The target is a bacterial luciferase-like domain-containing protein.

Target sequence: MFYYLTEDRRQAEELLVEVVSPTLGRSVELLRERLLIGTPAECAEKLTRLQAAGVQRVFLWPVEDETSQLVRFHEQVLPQLPS

Starting minibinder sequence: GKKRKMKFIIRYRYKDKKGEIVEGRKIMEDSTLEEVLKEIEKIVKKNKNVIVLVLDPERNLVIGARRDKKGRLIYSLSLVLNGKNEEEEEQ

Folding the sequences together gives this model.
């Protein structure tokens, strides 16, 4: 699943509308719910819900900014997950 | 944050000039992720077809690294939410 960490809600919506929805051929409403595009806390909450639903493993790719997004995910999302 | 220095296990695989599979492993103790990414760049520079996996055992995370068609480094994450990440361990 795609991810992109941002505190800017306008940026998150622009990525969904202009990049991710055209790339995947799916509605913005569906992708907003399913993808990890938003704040670190929002992304951690979604991952926690997947864990509670019994999902064993997820594969994640950044929408863009490969290195900075990887570092942010590792530093800001993972510590918020239940162990 | 306070968890910036950790233990990472780097595993890599590539084909040498003769087409034979070469595998390697490196353990980076007390390292930041940035230091690990720098090491990945060195490994990927040596062979364009190398596949690198980095295990972060504290977070049950595997980071995959390879070059895309344009030669750019791309990263992926495999995160275990339930169960455990089975990786070879050394003492």
């Amino acid at each position: 699943m795609f991810y992109y960490l941002t505190e800017d809600r306008r940026q998150a919506e622009e990525l969904l509308v202009e990049v991710v929805s055209p790339t995947l051929g799916r509605s913005v409403e569906l992708l907003r719910e399913r993808l990890l595009i938003g704040t670190p806390a929002e992304c951690a909450e979604k991952l926690t819900r997947l864990q509670a639903a019994g999902v064993q493993r997820v594969f994640l790719w950044p929408v863009e900014d490969e290195t900075s997004q990887l570092v942010r995910f590792h530093e800001q999302v993972l510590p918020q997950l239940p162990s | 944050g306070k968890k910036r220095k950790m233990k990472f296990i780097i595993r890599y695989r590539y084909k040498d000039k003769k087409g034979e599979i070469v595998e390697g492993r490196k353990i980076m103790e007390d390292s930041t992720l940035e230091e690990v990414l720098k090491e990945i760049e060195k490994i990927v520079k040596k062979n364009k077809n190398v596949i690198v996996l980095v295990l972060d055992p504290e977070r049950n995370l595997v980071i995959g690294a390879r070059r895309d068609k344009k030669g750019r480094l791309i990263y992926s994450l495999s995160l275990v939410l339930n169960g455990k990440n089975e990786e070879e361990e050394e003492q």

Every structure here is a prediction, and every verdict on binding is computed from those structures rather than measured.

The first round mutates the binder with p.Ile63Pro/p.Tyr75Met, and predicted affinity falls sharply. In the starting design, both strand residues rest on target Leu70, and Tyr75 also meets target Glu66. The mutant cannot be placed reliably, so its contacts are unknown. Proline lacks an amide hydrogen and may disrupt its strand, though the methionine could share the blame. The starting design remains the baseline.

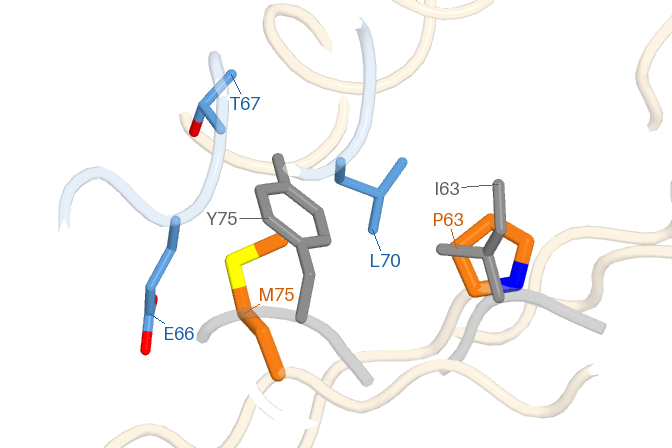
Binder p.Ile63Pro/p.Tyr75Met near target Glu66, Thr67 and Leu70, with old side chains in gray, new ones in orange and target residues in blue. In every panel, a dashed line is a polar contact in that particular model; the description keeps to bonds found in a majority of the models.

Next, p.Ser78Phe/p.Asn82Ala is predicted to be very harmful and is dropped. Binder Ser78 hydrogen-bonds to target Arg57, whereas phenylalanine can only lie against it. In the following loop, alanine keeps the main-chain bond to target Gln56 but loses those Asn82 makes to the backbone of target Gln51 and Val55. Binder Tyr75 also loses its backbone bond to target Glu66, so the cost plausibly lies in missing hydrogen bonds.

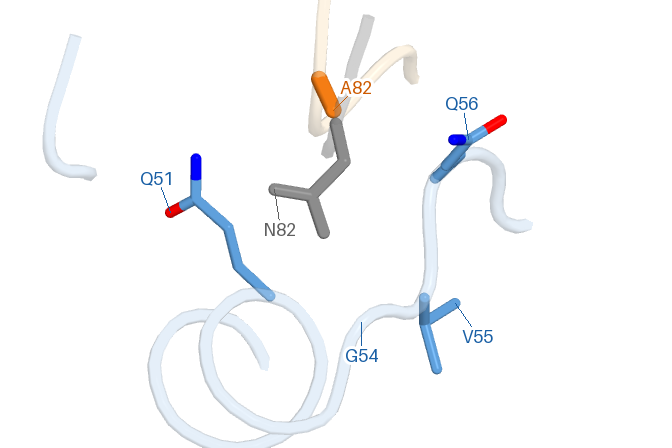
Binder p.Asn82Ala beside target Gln51, Val55 and Gln56.

With p.Asp56Asn/p.Leu73Phe, predicted affinity hardly moves, and the baseline stands. Asparagine preserves the aspartate's hydrogen bond to target His74, suggesting that the charge is dispensable. Binder residue 73 only grazes target Glu66 with either side chain.

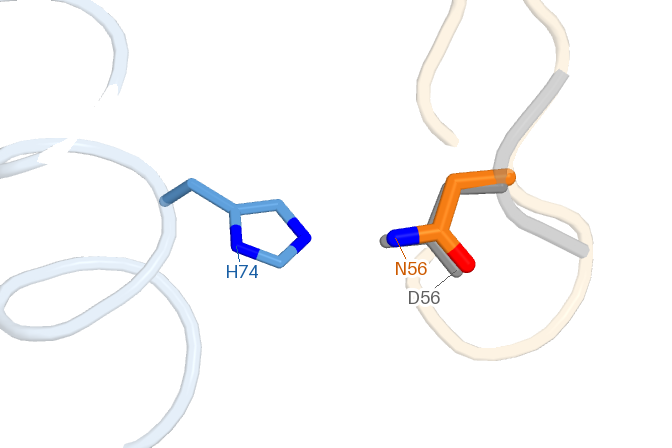
Binder p.Asp56Asn beside target His74.

Round four, p.Ile74Leu, is predicted to strengthen binding and becomes the baseline. The residue sits on the binder's fifth strand, which pairs with a strand of the target. Both isomers lean on target Glu66, so the contacts do not explain the gain; moving the branch away from the backbone may simply ease the fit.

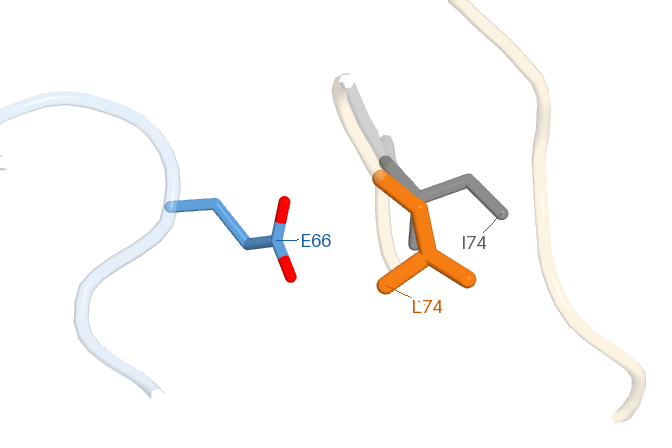
Binder p.Ile74Leu beside target Glu66.

The mutation p.Glu34Leu is computed to be unfavorable and is not kept. Glu34, on the binder's helix, sits near the like charge of target Glu75 but also touches target Val71. Leucine removes the repulsion yet finds no lasting contact, so the glutamate apparently contributes more than its charge costs.

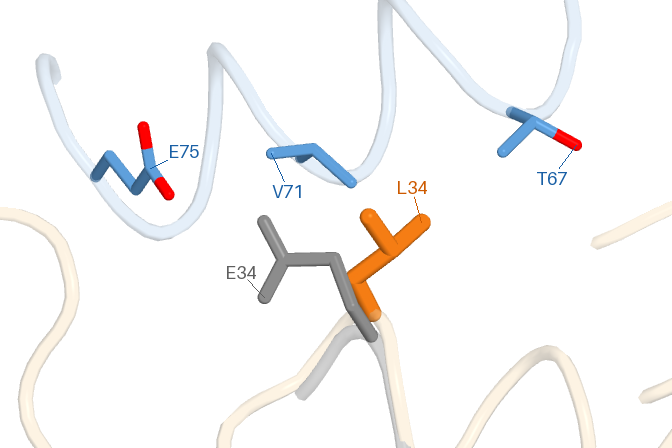
Binder p.Glu34Leu near target Thr67, Val71 and Glu75.

With p.Lys2Ser/p.Tyr75Phe, the modelled interface improves, and both mutations are carried forward. Near the binder's N-terminus, Lys2 scarcely reaches target Glu75, while serine settles against it and adds a backbone hydrogen bond. Binder Phe75 retains the tyrosine's contacts with target Glu66, Thr67 and Leu70. Elsewhere, binder Glu34 is no longer close to target Glu75, and binder Leu37 eases off target Leu70. The new N-terminal contact is an attractive explanation, but the two mutations are not separated here.

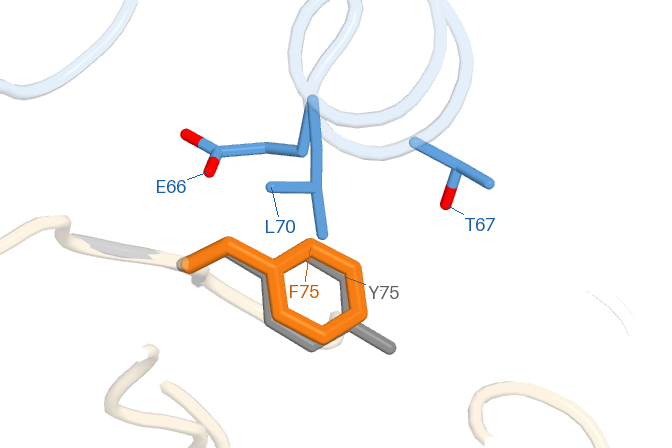
Binder p.Tyr75Phe with target Glu66, Thr67 and Leu70.

Round seven brings p.Arg59Ile/p.Leu79Ile, which is predicted to weaken binding greatly and is discarded. Binder loop residue 59 still touches target Leu78. On the pairing strand, Ile79 keeps the leucine's contacts with target Val58, Phe73 and Leu78 and adds target Leu60. The losses are farther away, where binder Ser2, Met6 and Leu74 stop packing against the target. That suggests a shift in how the binder sits, which either mutation could cause.

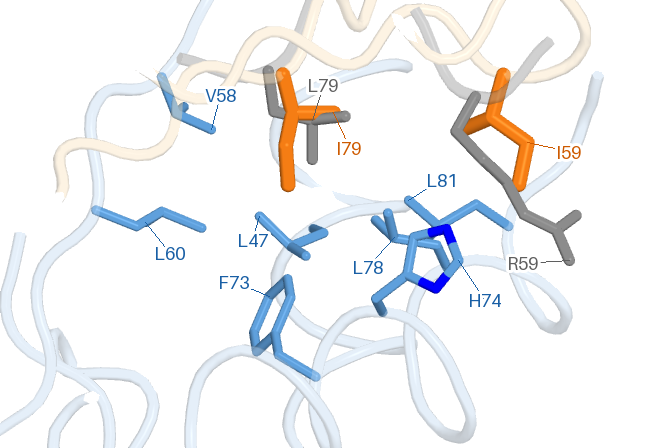
Binder p.Arg59Ile/p.Leu79Ile among target Val58, Leu60, Phe73 and Leu78.

On its own, p.Ser78Glu is predicted to be harmless but brings no clear gain, so serine stays. The hydrogen bond to target Arg57 becomes a salt bridge, and contact with target Phe59 persists. The cost of desolvating the charges may offset their attraction.

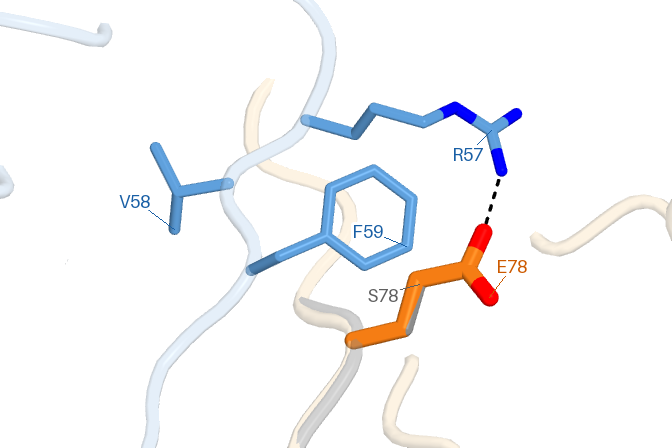
Binder p.Ser78Glu across from target Arg57, Val58 and Phe59.

Under p.Leu74Phe/p.Leu79Met, the modelled interface deteriorates badly, and both leucines are retained. Binder residue 74 trades target Glu66 for Trp61. Methionine keeps the main-chain bond to target Val58 and reaches target Leu47 and Leu81, but leaves target Phe73. The contacts offer no clear cause for so large a drop, although either new shape may fit less well than leucine.

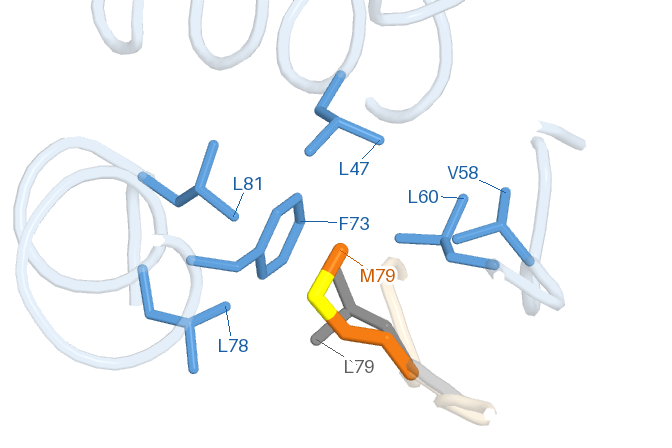
Binder p.Leu79Met among target Leu47, Val58, Phe73, Leu78 and Leu81.

The pair p.Leu74Arg/p.Ser76Thr is computed to be about neutral and is not adopted. Arginine lies against target Glu66 as leucine does and adds a salt bridge, while threonine, like serine, only skims the target strand. Binder Leu77 loses contact with target Tyr3, which might cancel any benefit from the new charge pair.

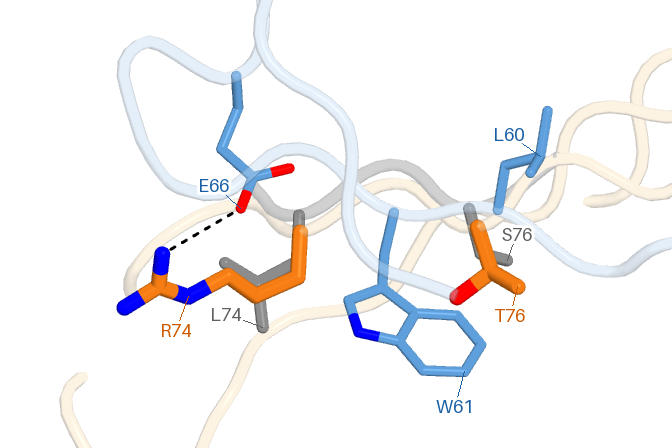
Binder p.Leu74Arg/p.Ser76Thr near target Leu60, Trp61 and Glu66.

In round eleven, p.Ile63Leu makes predicted affinity fall steeply, and isoleucine stays. Either side chain reaches target Leu70 from the binder's fourth strand, but the surroundings rearrange. The binder's helix gains contacts with target Leu70 and Val71, while binder Ser2, Arg59 and Leu74 lose packing. Beta-branched isoleucine suits a strand and may brace the fold so that these outlying residues engage together.

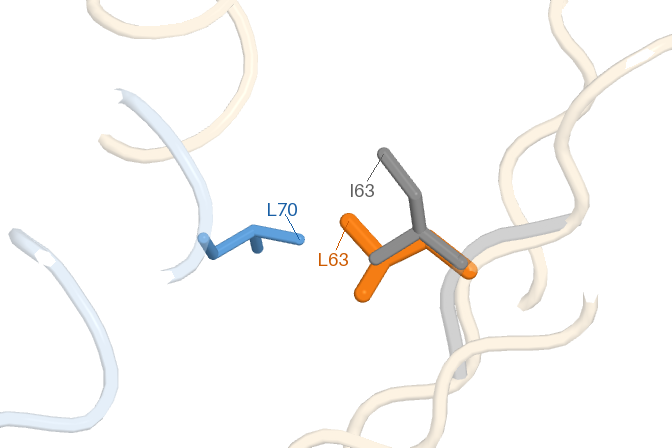
Binder p.Ile63Leu beside target Leu70.

The combination p.Leu74Ile/p.Leu77Lys is computed to be strongly unfavorable and is set aside. Binder Leu77, midway along the pairing strand, nestles among target Tyr3, Leu60, Leu70 and Phe73. Lysine forms a salt bridge with target Glu66 but gives up both aromatic partners, and a charge probably suits this hydrophobic patch poorly. The reversion may contribute too, since binder Ile74 has no stable contact here, and neighboring Phe75 loses its backbone bond to target Glu66.

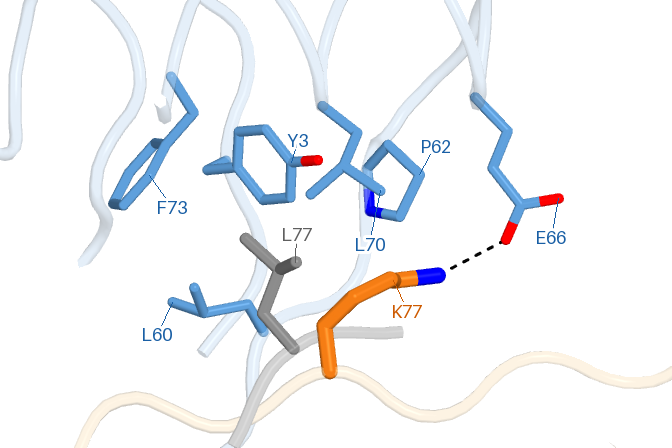
Binder p.Leu77Lys among target Tyr3, Leu60, Glu66, Leu70 and Phe73.

Then p.Leu81Thr/p.Asn82Arg is predicted to weaken binding severely, leaving the baseline unchanged. Binder Leu81 reaches from its loop to target Leu50, Val55 and Val58, and the smaller, polar threonine loses that packing despite adding a hydrogen bond. Arginine rests on target Gln56 without any of the asparagine's bonds to the target backbone. Either loss could loosen this end of the interface, where binder Leu79 also stops packing against target Val58.

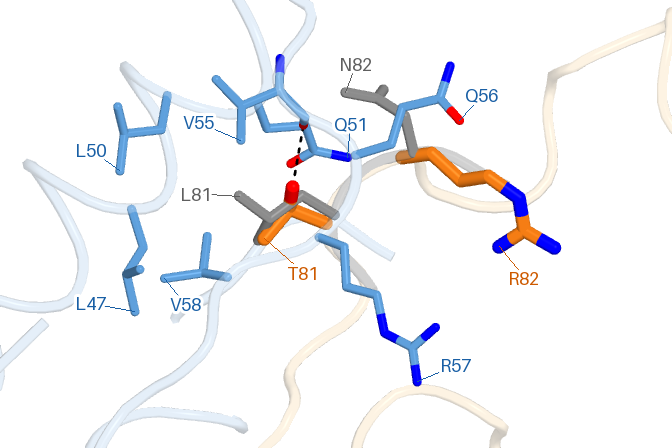
Binder p.Leu81Thr/p.Asn82Arg near target Leu50, Gln51, Val55, Gln56 and Val58.

Round fourteen, p.Phe8Tyr/p.Leu74Ile, is predicted to be harmful and is rejected. Residue 8, on the binder's first strand, only brushes target His74 with either ring, though binder Met6 loses its contact with that histidine. Isoleucine still meets target Glu66. The result agrees with the earlier preference for leucine there, but the added hydroxyl may also matter.

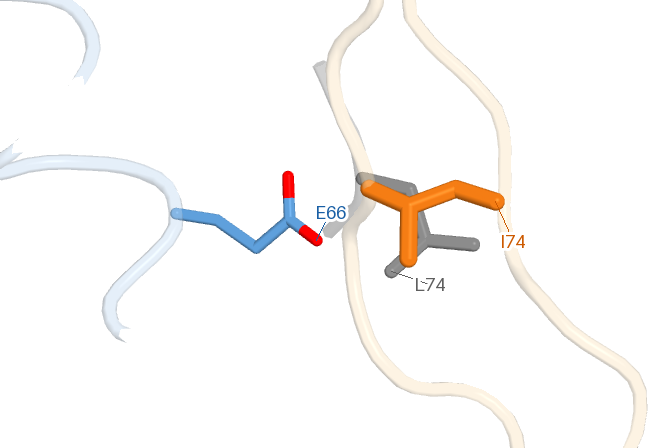
Binder p.Leu74Ile beside target Glu66.

With p.Ser76Leu/p.Ser78Asp, predicted affinity is essentially level, so both serines remain. Leucine reaches target Trp61, and aspartate turns the hydrogen bond with target Arg57 into a salt bridge. As with glutamate, an acid at binder position 78 appears tolerated without being rewarded.

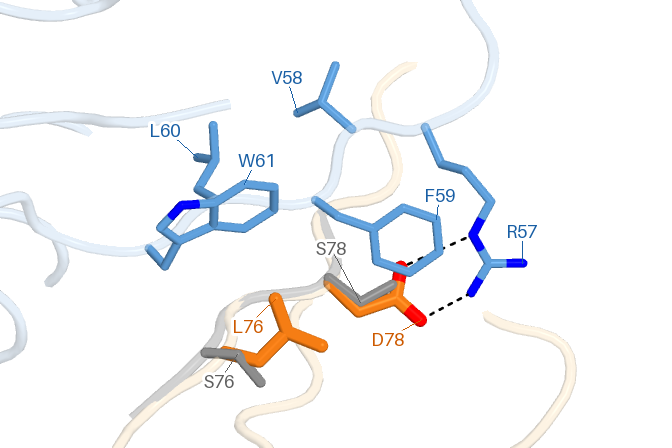
Binder p.Ser76Leu/p.Ser78Asp along target Arg57, Phe59 and Trp61.

The mutations p.Leu37Ile/p.Arg59Phe are predicted to be helpful and join the baseline. On the binder's helix, Ile37 packs against target Thr67 and Leu70, which leucine hardly reaches. In the loop, arginine touches target Leu78, whereas phenylalanine spreads across target His74, Leu78 and Pro79. Binder Leu33 also gains target Leu70, while binder Leu79 loses target Phe73. Better nonpolar coverage of the target's helical surface probably explains the gain, though the credit cannot be divided.

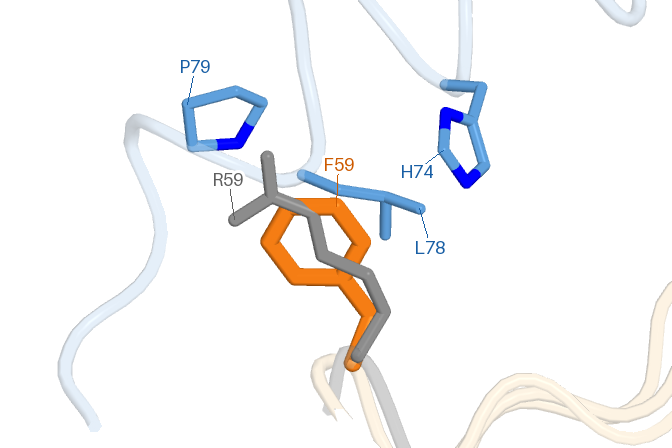
Binder p.Arg59Phe with target His74, Leu78 and Pro79.

In round seventeen, p.Leu73Val/p.Phe75Tyr is computed to make little difference and is not taken up. Binder residue 73 stays at the fringe of the interface. Tyrosine keeps the contacts with target Glu66 and Leu70 but not Thr67, and binder Leu77 slips off target Leu70. Either ring therefore seems acceptable at binder position 75.

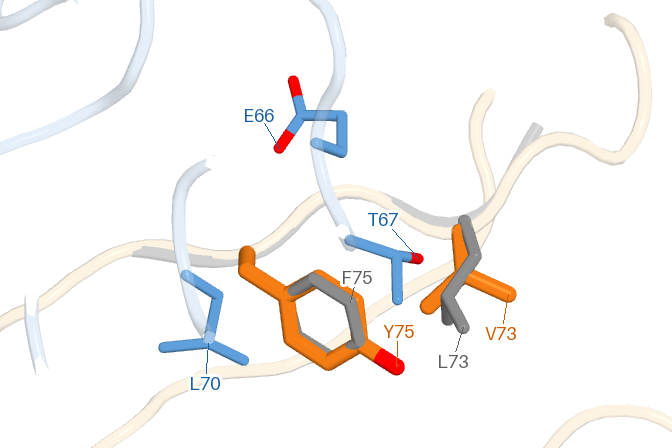
Binder p.Leu73Val/p.Phe75Tyr near target Glu66, Thr67 and Leu70.

The best design is thus the baseline from round sixteen, carrying p.Lys2Ser/p.Leu37Ile/p.Arg59Phe/p.Ile74Leu/p.Tyr75Phe. Its interface is modelled with confidence and is predicted to be far better than the starting one.

Final sequence: GSKRKMKFIIRYRYKDKKGEIVEGRKIMEDSTLEEVIKEIEKIVKKNKNVIVLVLDPEFNLVIGARRDKKGRLLFSLSLVLNGKNEEEEEQ

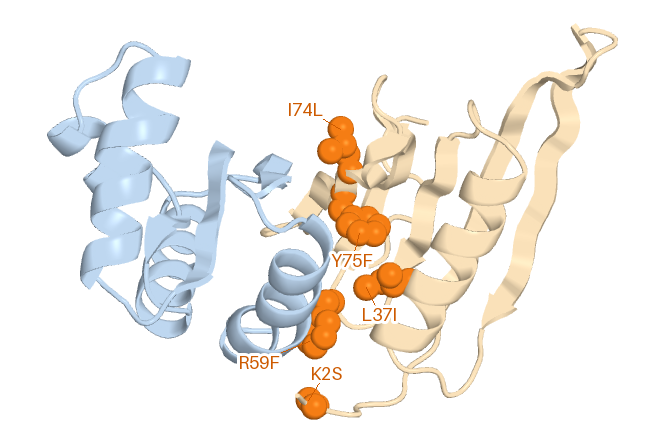
The whole final complex, with the target in pale blue, the binder in pale orange and side chains that differ from the start as orange spheres.

For this target, the predictions favor a binder whose strand and following loop bond to the backbone of target Leu60, Val58 and Gln56 while laying nonpolar side chains beside them. Binder Leu77, Leu79 and Leu81 supply that packing, and Asn82 adds hydrogen bonds to the target backbone. Every design replacing one of these is predicted to be much worse, although each carries two mutations. Earlier in the same strand, the models prefer leucine to isoleucine at 74 and accept phenylalanine or tyrosine at 75.

Over the target's helical surface, from Thr67 to Pro79, the predictions favor isoleucine at binder position 63 and the combination of Ile37 with an aromatic residue at 59. At the rim, they support keeping binder Glu34 and, less certainly, Ser2, with aspartate or asparagine at 56 to bond to target His74. Binder positions 73 and 76 seem permissive, and 78 accepts serine or an acid, but designs adding salt bridges to target Arg57 or Glu66 show no predicted gain. The models argue against proline in the supporting strand, a charge at binder position 77, a bulky ring at 78 and a small polar residue at 81, all on evidence from paired mutations. They also warn against treating leucine and isoleucine as interchangeable, since the same swap raises predicted affinity at binder position 74 and sharply lowers it at 63.